# Reshaping a minibinder against a thioesterase

The starting design is a 69-residue minibinder of helices and strands, and the prediction finds no settled place for it on its target, a thioesterase from Alphaproteobacteria. All structures and outcomes here are computed, and none has been confirmed by experiment.

Target sequence: MGPREAYRYWTAIPTRFSDNDMLGHINNVVYFRFFETVVVQFLIEQASLNWQTDPIVPFAIDIRCRFCRPLAYPAAVDAGLVIGTLGTSSVRYDIALHAAGDQAAAAVGHFVHVYVDRQTERPVPIPAPIRAVYERFLAP

Starting binder: GRVTEFVVRSKGRLIDEVLEAAARGAQGATVTPPPASASLDATVDELARAYEELRETGEWAIVLRREDN

Here is the predicted structure of the unmutated complex.
């Protein structure tokens, strides 16, 4: 959907000159990195996830992005997420990217994590403390 | 709209490697398609099962889908 009020967690991501392609717009693949950035920052800040030490970690398994309008350095990107669907082992984050100061979304999409045992890489249930965080950020 | 799909194994930083490979190979690269259950309408539970099936028989990968207006 895209409007700012649909999303429950926001962070500002600085852009870099090297993100721009030769046309002066942020390269399309960088948008997926912005998706990952807001998801990972959310998990670190809200769920205290530590990819280096936690025995159960999330793997990205599906990322979708609809490009609505270009982003460009030097404007920062406001990235917002909300929890769209919560499964046993997996979660969908619904995400919007806005150029700072813009009310219209530059991109909308989603990001899906599956929680796995670090050593076997097999799916396991989302740890209860993390699930509780997700429940606080569910879409209405 | 256009849909671009990429099938890549991810372990944290692997999303960057997937995105770079997709950018380099967009015109001619062969990308392993996702399993049938990883359709555009797949639920998160269906995606988790698809991941586990591919992990057991081969490399699991990220499905990257892009729709343009």
């Amino acid at each position: 959907m895209g409007p700012r009020e649909a999303y429950r967690y926001w962070t500002a991501i600085p852009t870099r000159f090297s993100d721009n392609d030769m046309l002066g717009h942020i390269n399309n693949v960088v948008y997926f990195r912005f998706f990952e950035t807001v998801v990972v920052q959310f998990l670190i800040e809200q769920a205290s996830l530590n990819w280096q030490t936690d025995p159960i970690v999330p793997f990205a398994i599906d990322i979708r992005c609809r490009f609505c309008r270009p982003l460009a350095y030097p404007a920062a990107v406001d990235a917002g997420l909300v929890i769209g669907t919560l499964g046993t082992s997996s979660v969908r984050y619904d995400i919007a990217l806005h150029a700072a100061g813009d009310q219209a979304a530059a991109a909308v999409g989603h990001f899906v994590h599956v929680y796995v045992d670090r050593q076997t890489e097999r799916p396991v249930p989302i740890p209860a403390p993390i699930r509780a965080v997700y429940e606080r950020f569910l879409a209405p | 709209g256009r849909v671009t799909e990429f099938v890549v194994r991810s372990k944290g930083r692997l999303i960057d490697e997937v995105l770079e490979a997709a950018a380099r190979g967009a015109q001619g690269a062969t990308v392993t398609p996702p399993p049938a259950s990883a359709s555009l309408d797949a639920t998160v539970d269906e995606l988790a099962r698809a991941y586990e099936e591919l992990r057991e028989t081969g490399e699991w990968a990220i499905v990257l889908r892009r729709e343009d207006n």

Every substitution is in the binder, and each variant is built on and compared with the best design so far.

## 1. E52→K

E52→K comes out behind the starting design in the prediction. It reverses a charge on the binder's second helix, but neither version docks reliably, so no contact explains the difference.

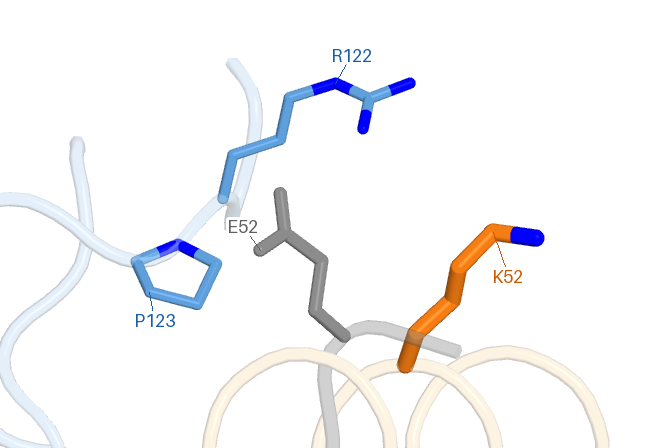
E52→K near target R122 and P123, with the old side chain gray, the new one orange and target residues blue. Dashes in these pictures mark polar contacts in a single prediction; the description keeps to bonds found in a majority of the models.

## 2. K11→Q + V63→T + E67→D

With K11→Q + V63→T + E67→D, the modelled interface deteriorates. One binder loop loses a positive charge, the third strand gains a hydroxyl, and another loop gets a shorter acid. The binder's placement stays uncertain.

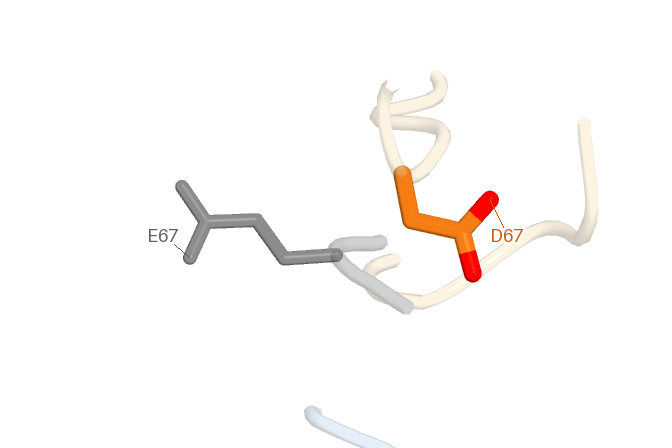
E67→D, with the old binder laid onto the new pose and no target residue close enough to draw.

## 3. D16→W + Y51→G + R65→M

D16→W + Y51→G + R65→M falls behind in the prediction. The substitutions lie in the first helix, second helix and third strand, respectively. Glycine tends to destabilize helices, but without a dependable pose that is only a possible cause.

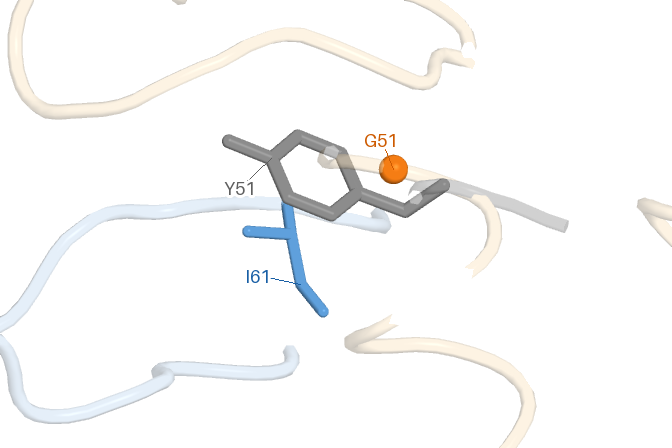
Y51→G near target I61, with the old binder laid onto the new pose.

## 4. A42→Y + Y51→V + D68→M

The variant A42→Y + Y51→V + D68→M comes out behind. Two loop positions become bulkier, and the second helix trades an aromatic ring for a small branched side chain. There are still no trustworthy contacts to interpret.

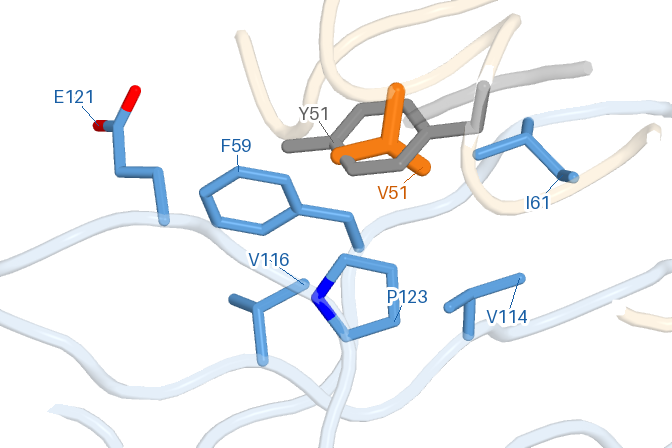
Y51→V among target F59, I61, V114, V116 and P123.

## 5. V44→Y

V44→Y makes the modelled interface deteriorate. A much larger side chain on the second helix leaves the docking unresolved, and the starting design remains the best design so far.

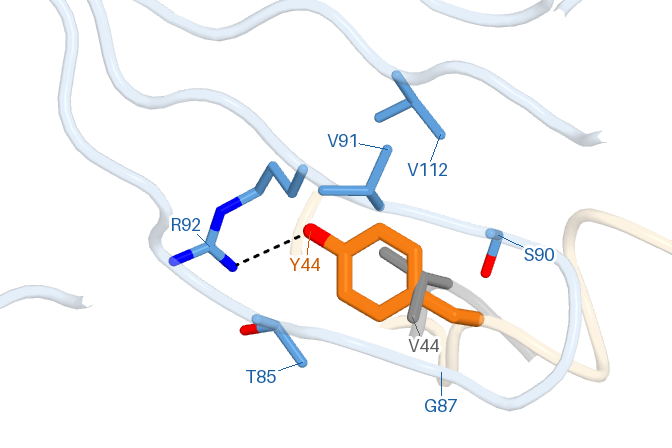
V44→Y beside target residues including S90, R92 and V112.

## 6. P33→I + P34→R + E67→D

With P33→I + P34→R + E67→D, the modelled interface improves greatly, and all three are carried forward. The binder now has a defined pose. In its second strand, I33 rests against target F32 and forms a backbone hydrogen bond with target I63, while R34 grazes target I61 and D62. Binder D67, in a loop, makes no lasting contact.

Proline lacks the backbone NH used in strand pairing, so removing the prolines plausibly lets this strand join the target's sheet. No substitution is tested alone, however.

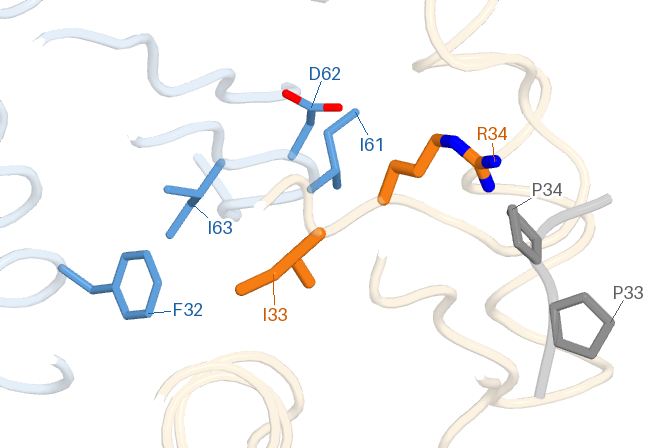
P33→I and P34→R near target F32, I61, D62 and I63, with the old binder laid onto the new pose.

## 7. Q27→L + A29→K + L47→W

Q27→L + A29→K + L47→W lands far behind variant 6 in the prediction. Binder loop position 27 moves from brushing target N28 to lying against F67 and R69, and binder K29 preserves the backbone bond to target F67.

On the second helix, W47 keeps leucine's contacts with target D62 and V112 and adds I61 and S90, but binder V44 loses target R92 and binder R55 loses its hydrogen bond to target T120. The bulky ring may be displacing the helix.

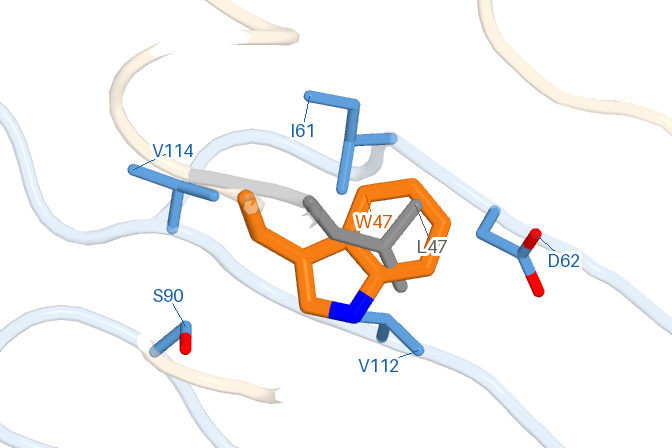
L47→W among target I61, D62, S90, V112 and V114.

## 8. I15→Y

I15→Y leaves the prediction essentially level and is not kept. Neither side chain at this loop position engages the target consistently, which fits the lack of effect.

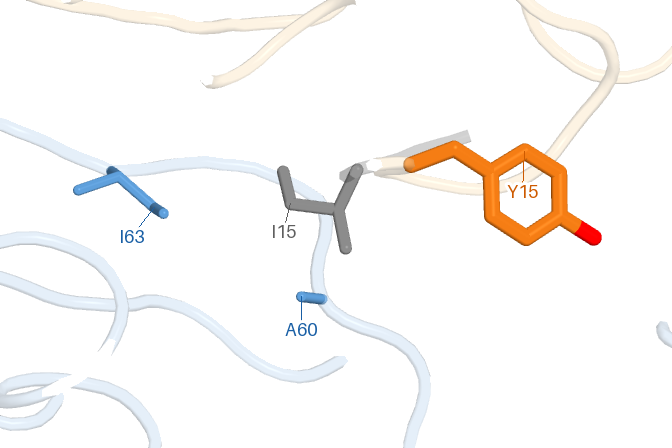
I15→Y with target A60 and I63.

## 9. G28→M + L47→M + E52→L

Under G28→M + L47→M + E52→L, the modelled interface deteriorates sharply. Binder M28, in the second strand, reaches target R66, but binder M47 loses target V112, and L52 cannot form glutamate's salt bridge with target R122. The first helix also gives up contacts with target V29, F32 and R33. Any of these losses could contribute.

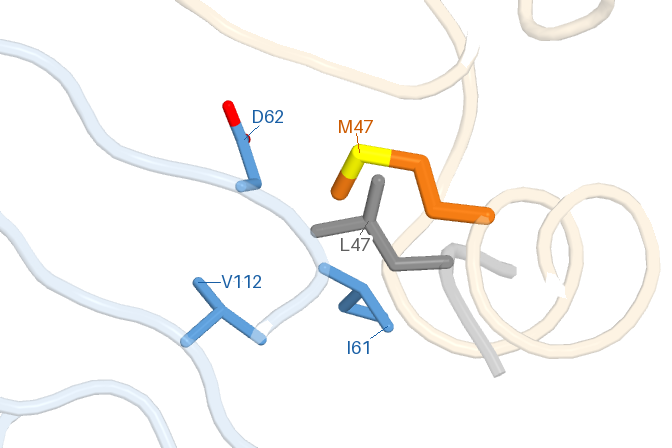
L47→M beside target I61, D62 and V112.

## 10. E20→Q + A29→Y + L47→R

E20→Q + A29→Y + L47→R comes out behind in the prediction. On the first helix, Q20 stays against target V29 but loses the salt bridge to target R33. Binder Y29 retains the backbone bond to target F67. Binder R47 gains a salt bridge with target D62 yet sits near target R64, where repulsion may offset that gain.

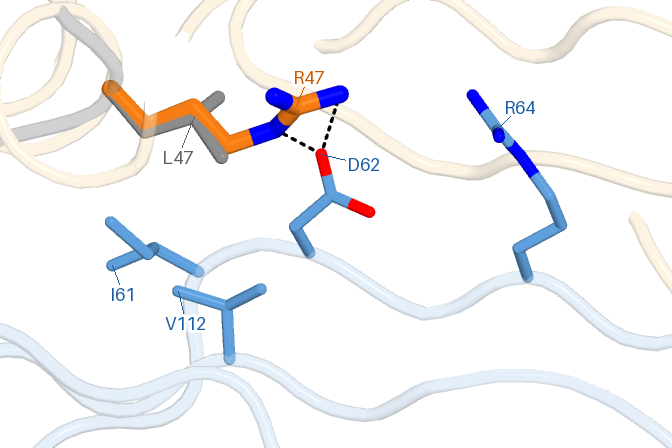
L47→R with target I61, D62, R64 and V112.

## 11. L19→F + A48→E + Y51→D

L19→F + A48→E + Y51→D puts the design far behind. Position 19, on the first helix, shifts from target F32 to V29, and E48, on the second, gains hydrogen bonds to target S89 and S90.

Binder Y51 covers target F59, I61, V114, V116 and P123 and hydrogen-bonds to the backbone of target E121, whereas aspartate keeps only I61. A short, charged side chain on this hydrophobic patch is a likely cost, though it is not isolated here.

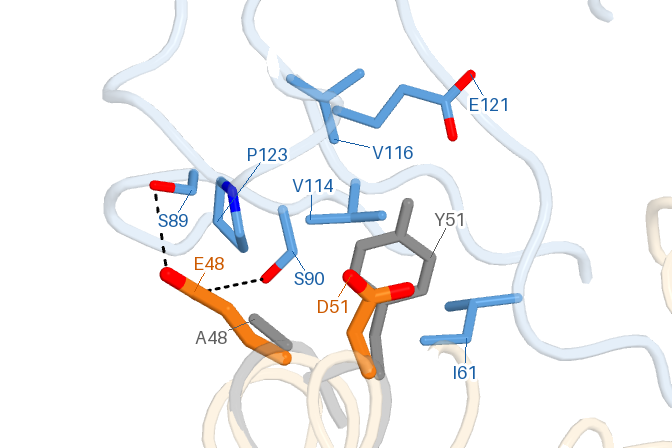
Y51→D and A48→E near target I61, S89, S90, V114, V116 and P123.

## 12. P35→K

With P35→K alone, the modelled interface deteriorates severely. This second-strand proline only skims target I61, yet with lysine the binder no longer docks reliably. So light a contact hardly explains the result, and the proline may instead hold the backbone in a useful shape.

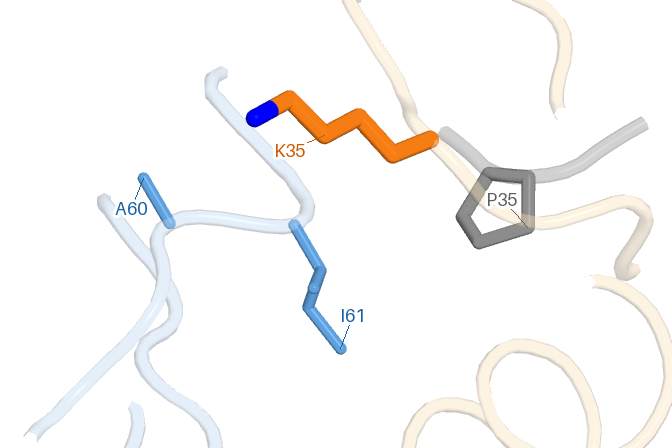
P35→K beside target A60 and I61.

## 13. Q27→E

Q27→E comes out ahead in the prediction, replacing variant 6 as the best design so far. Where the loop's glutamine only brushes target N28, glutamate settles against it and forms a hydrogen bond. A carboxylate is a good acceptor for an asparagine amide, which may explain the gain.

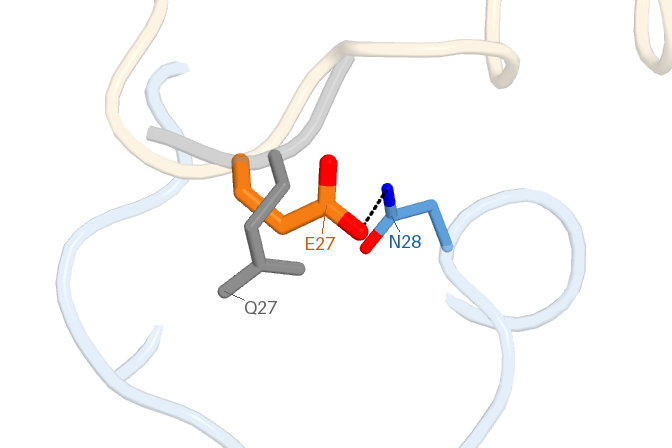
Q27→E next to target N28.

## 14. R13→P + L64→V + R65→E

R13→P + L64→V + R65→E falls behind variant 13. Binder R13, in a loop, lies against target F59 and forms a salt bridge with target E121, and proline does neither. Third-strand positions 64 and 65 have no regular target contact before or after. The hydrogen bond from binder E27 to target N28 also disappears, so the cause is hard to assign.

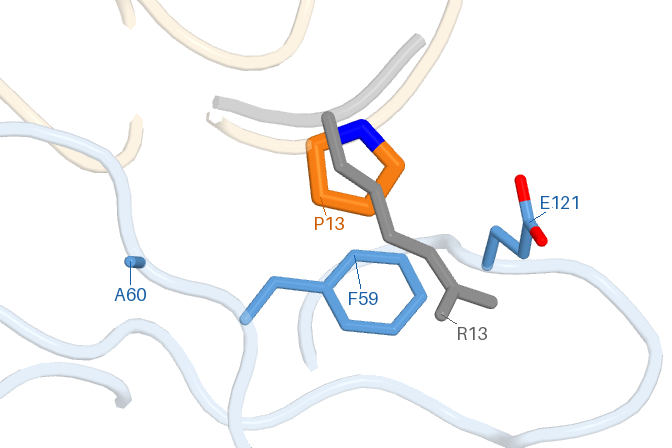
R13→P near target F59, A60 and E121.

## 15. I33→R

I33→R comes out far behind in the prediction. Isoleucine lies against target F32 while its backbone pairs with target I63, and with arginine the whole pose becomes uncertain. Arginine could make the same backbone bond, so the hydrophobic, strand-favoring side chain probably matters too.

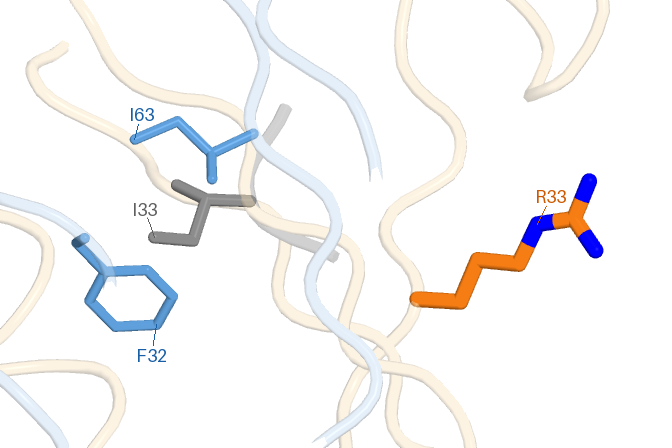
I33→R near target F32 and I63, with the variant laid onto the earlier design's pose.

## 16. R9→P + G12→D + R13→P

After R9→P + G12→D + R13→P, the modelled interface deteriorates markedly. Binder positions 9 and 12 have no stable target contact in either version. Beyond the loss of R13's contacts, binder L14 leaves target A60 and I63, and binder D16 loses its salt bridge to target R33. A proline in the first strand and a loop deprived of glycine may distort this stretch.

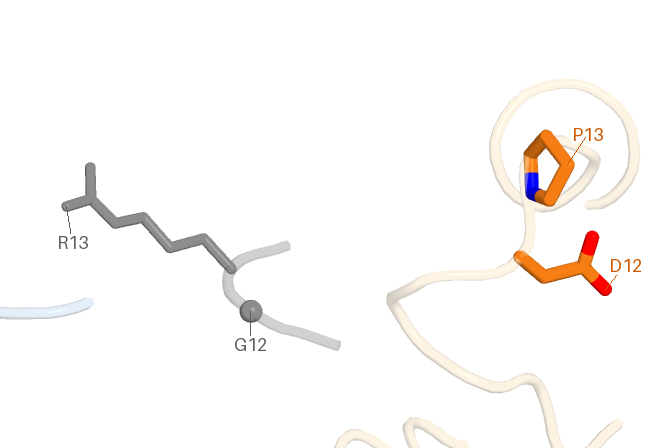
R13→P and G12→D, with the old binder laid onto the new pose and no target residue within drawing range.

## 17. R13→L + E20→W + R34→K

R13→L + E20→W + R34→K ends up far behind in the prediction. Binder L13 loses target F59 and E121, W20 loses target V29, and K34 meets target D62 more lightly than arginine does. As in variant 16, binder L14 and D16 also lose their contacts, suggesting that the loop and first helix sit less well.

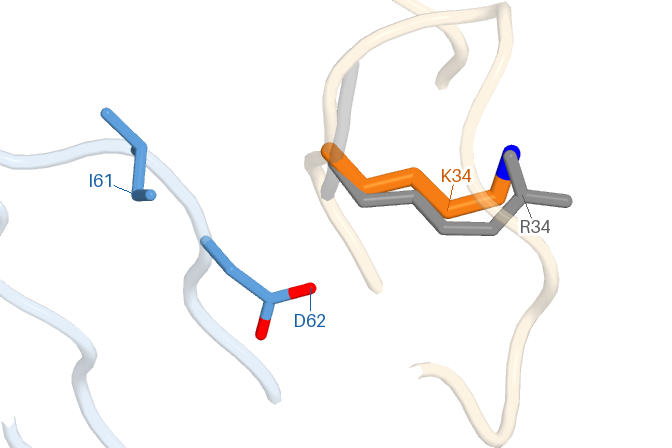
R34→K beside target I61 and D62.

## 18. R13→P + I15→S + L64→V

With R13→P + I15→S + L64→V, the modelled interface improves, and all three are kept. The contacts do not explain why: none of the new residues holds onto the target, R13's interactions vanish, and binder E20 leaves target V29.

Variant 14 shares R13→P + L64→V, so the difference lies in adding serine at loop position 15, retaining R65, or both. In this setting, R13's salt bridge is dispensable.

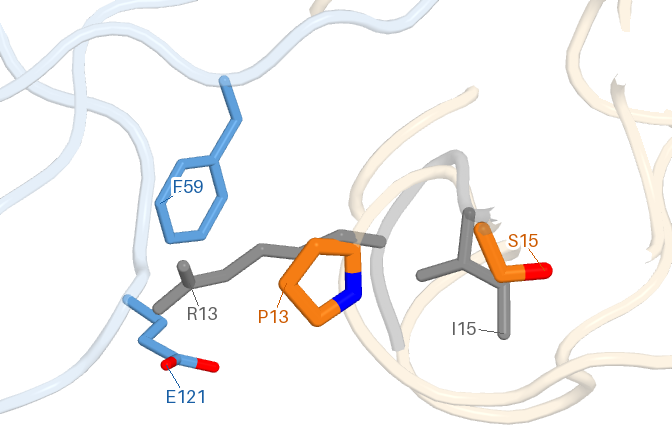
R13→P and I15→S with target F59 and E121.

## 19. V31→D + R34→S + D45→H

V31→D + R34→S + D45→H comes out far behind variant 18, and the prediction can no longer place the binder with confidence. Before the change, binder V31 pairs with the backbone of target C65 and leans on F67, binder R34 grazes target I61 and D62, and binder D45, on the second helix, hydrogen-bonds to the backbone of target T88. Aspartate suits neither a strand nor an aromatic neighbor, making V31→D a plausible but unproven cause.

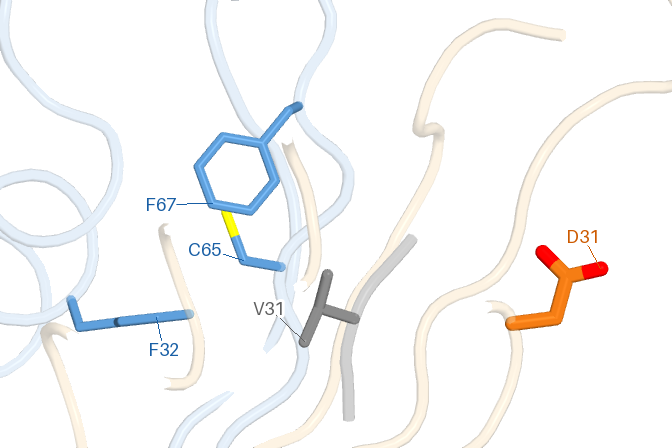
V31→D near target F32, C65 and F67, with the variant laid onto the earlier design's pose.

## What this target wants from a binder

The best design overall is variant 18, far ahead of the start and with a confidently predicted interface. It carries R13→P + I15→S + Q27→E + P33→I + P34→R + L64→V + E67→D.

Final binder: GRVTEFVVRSKGPLSDEVLEAAARGAEGATVTIRPASASLDATVDELARAYEELRETGEWAIVVRRDDN

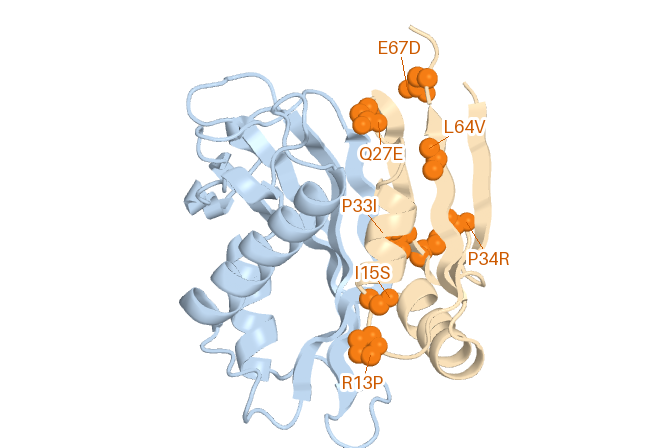
The final complex, with the target pale blue, the binder pale orange and side chains that differ from the start as orange spheres.

The predictions favor a binder strand, here residues 28 to 33, that pairs with the backbone of target I63, C65 and F67. Branched hydrophobic side chains at binder 31 and 33 cover target F67 and F32. Nearby, binder L14 meets target A60 and I63, and binder L19 and A22 add to the cover on F32.

On the second helix, they favor tyrosine at 51 for the hydrophobic patch around target I61, V114 and P123, and leucine at 47 against target D62 and V112. Acidic binder residues supply polar links: E27 to target N28, D16 to target R33 and E52 to target R122. Of these acids, only E27 is shown to help by a single substitution in a docked design.

The predictions argue against arginine at binder 33, lysine in place of P35, and the original proline pair at 33 and 34. Less directly, because the evidence comes from combined substitutions, they discourage aspartate at 31 or 51, longer or bulkier residues at 47, and changes that pull L14 and D16 off the target.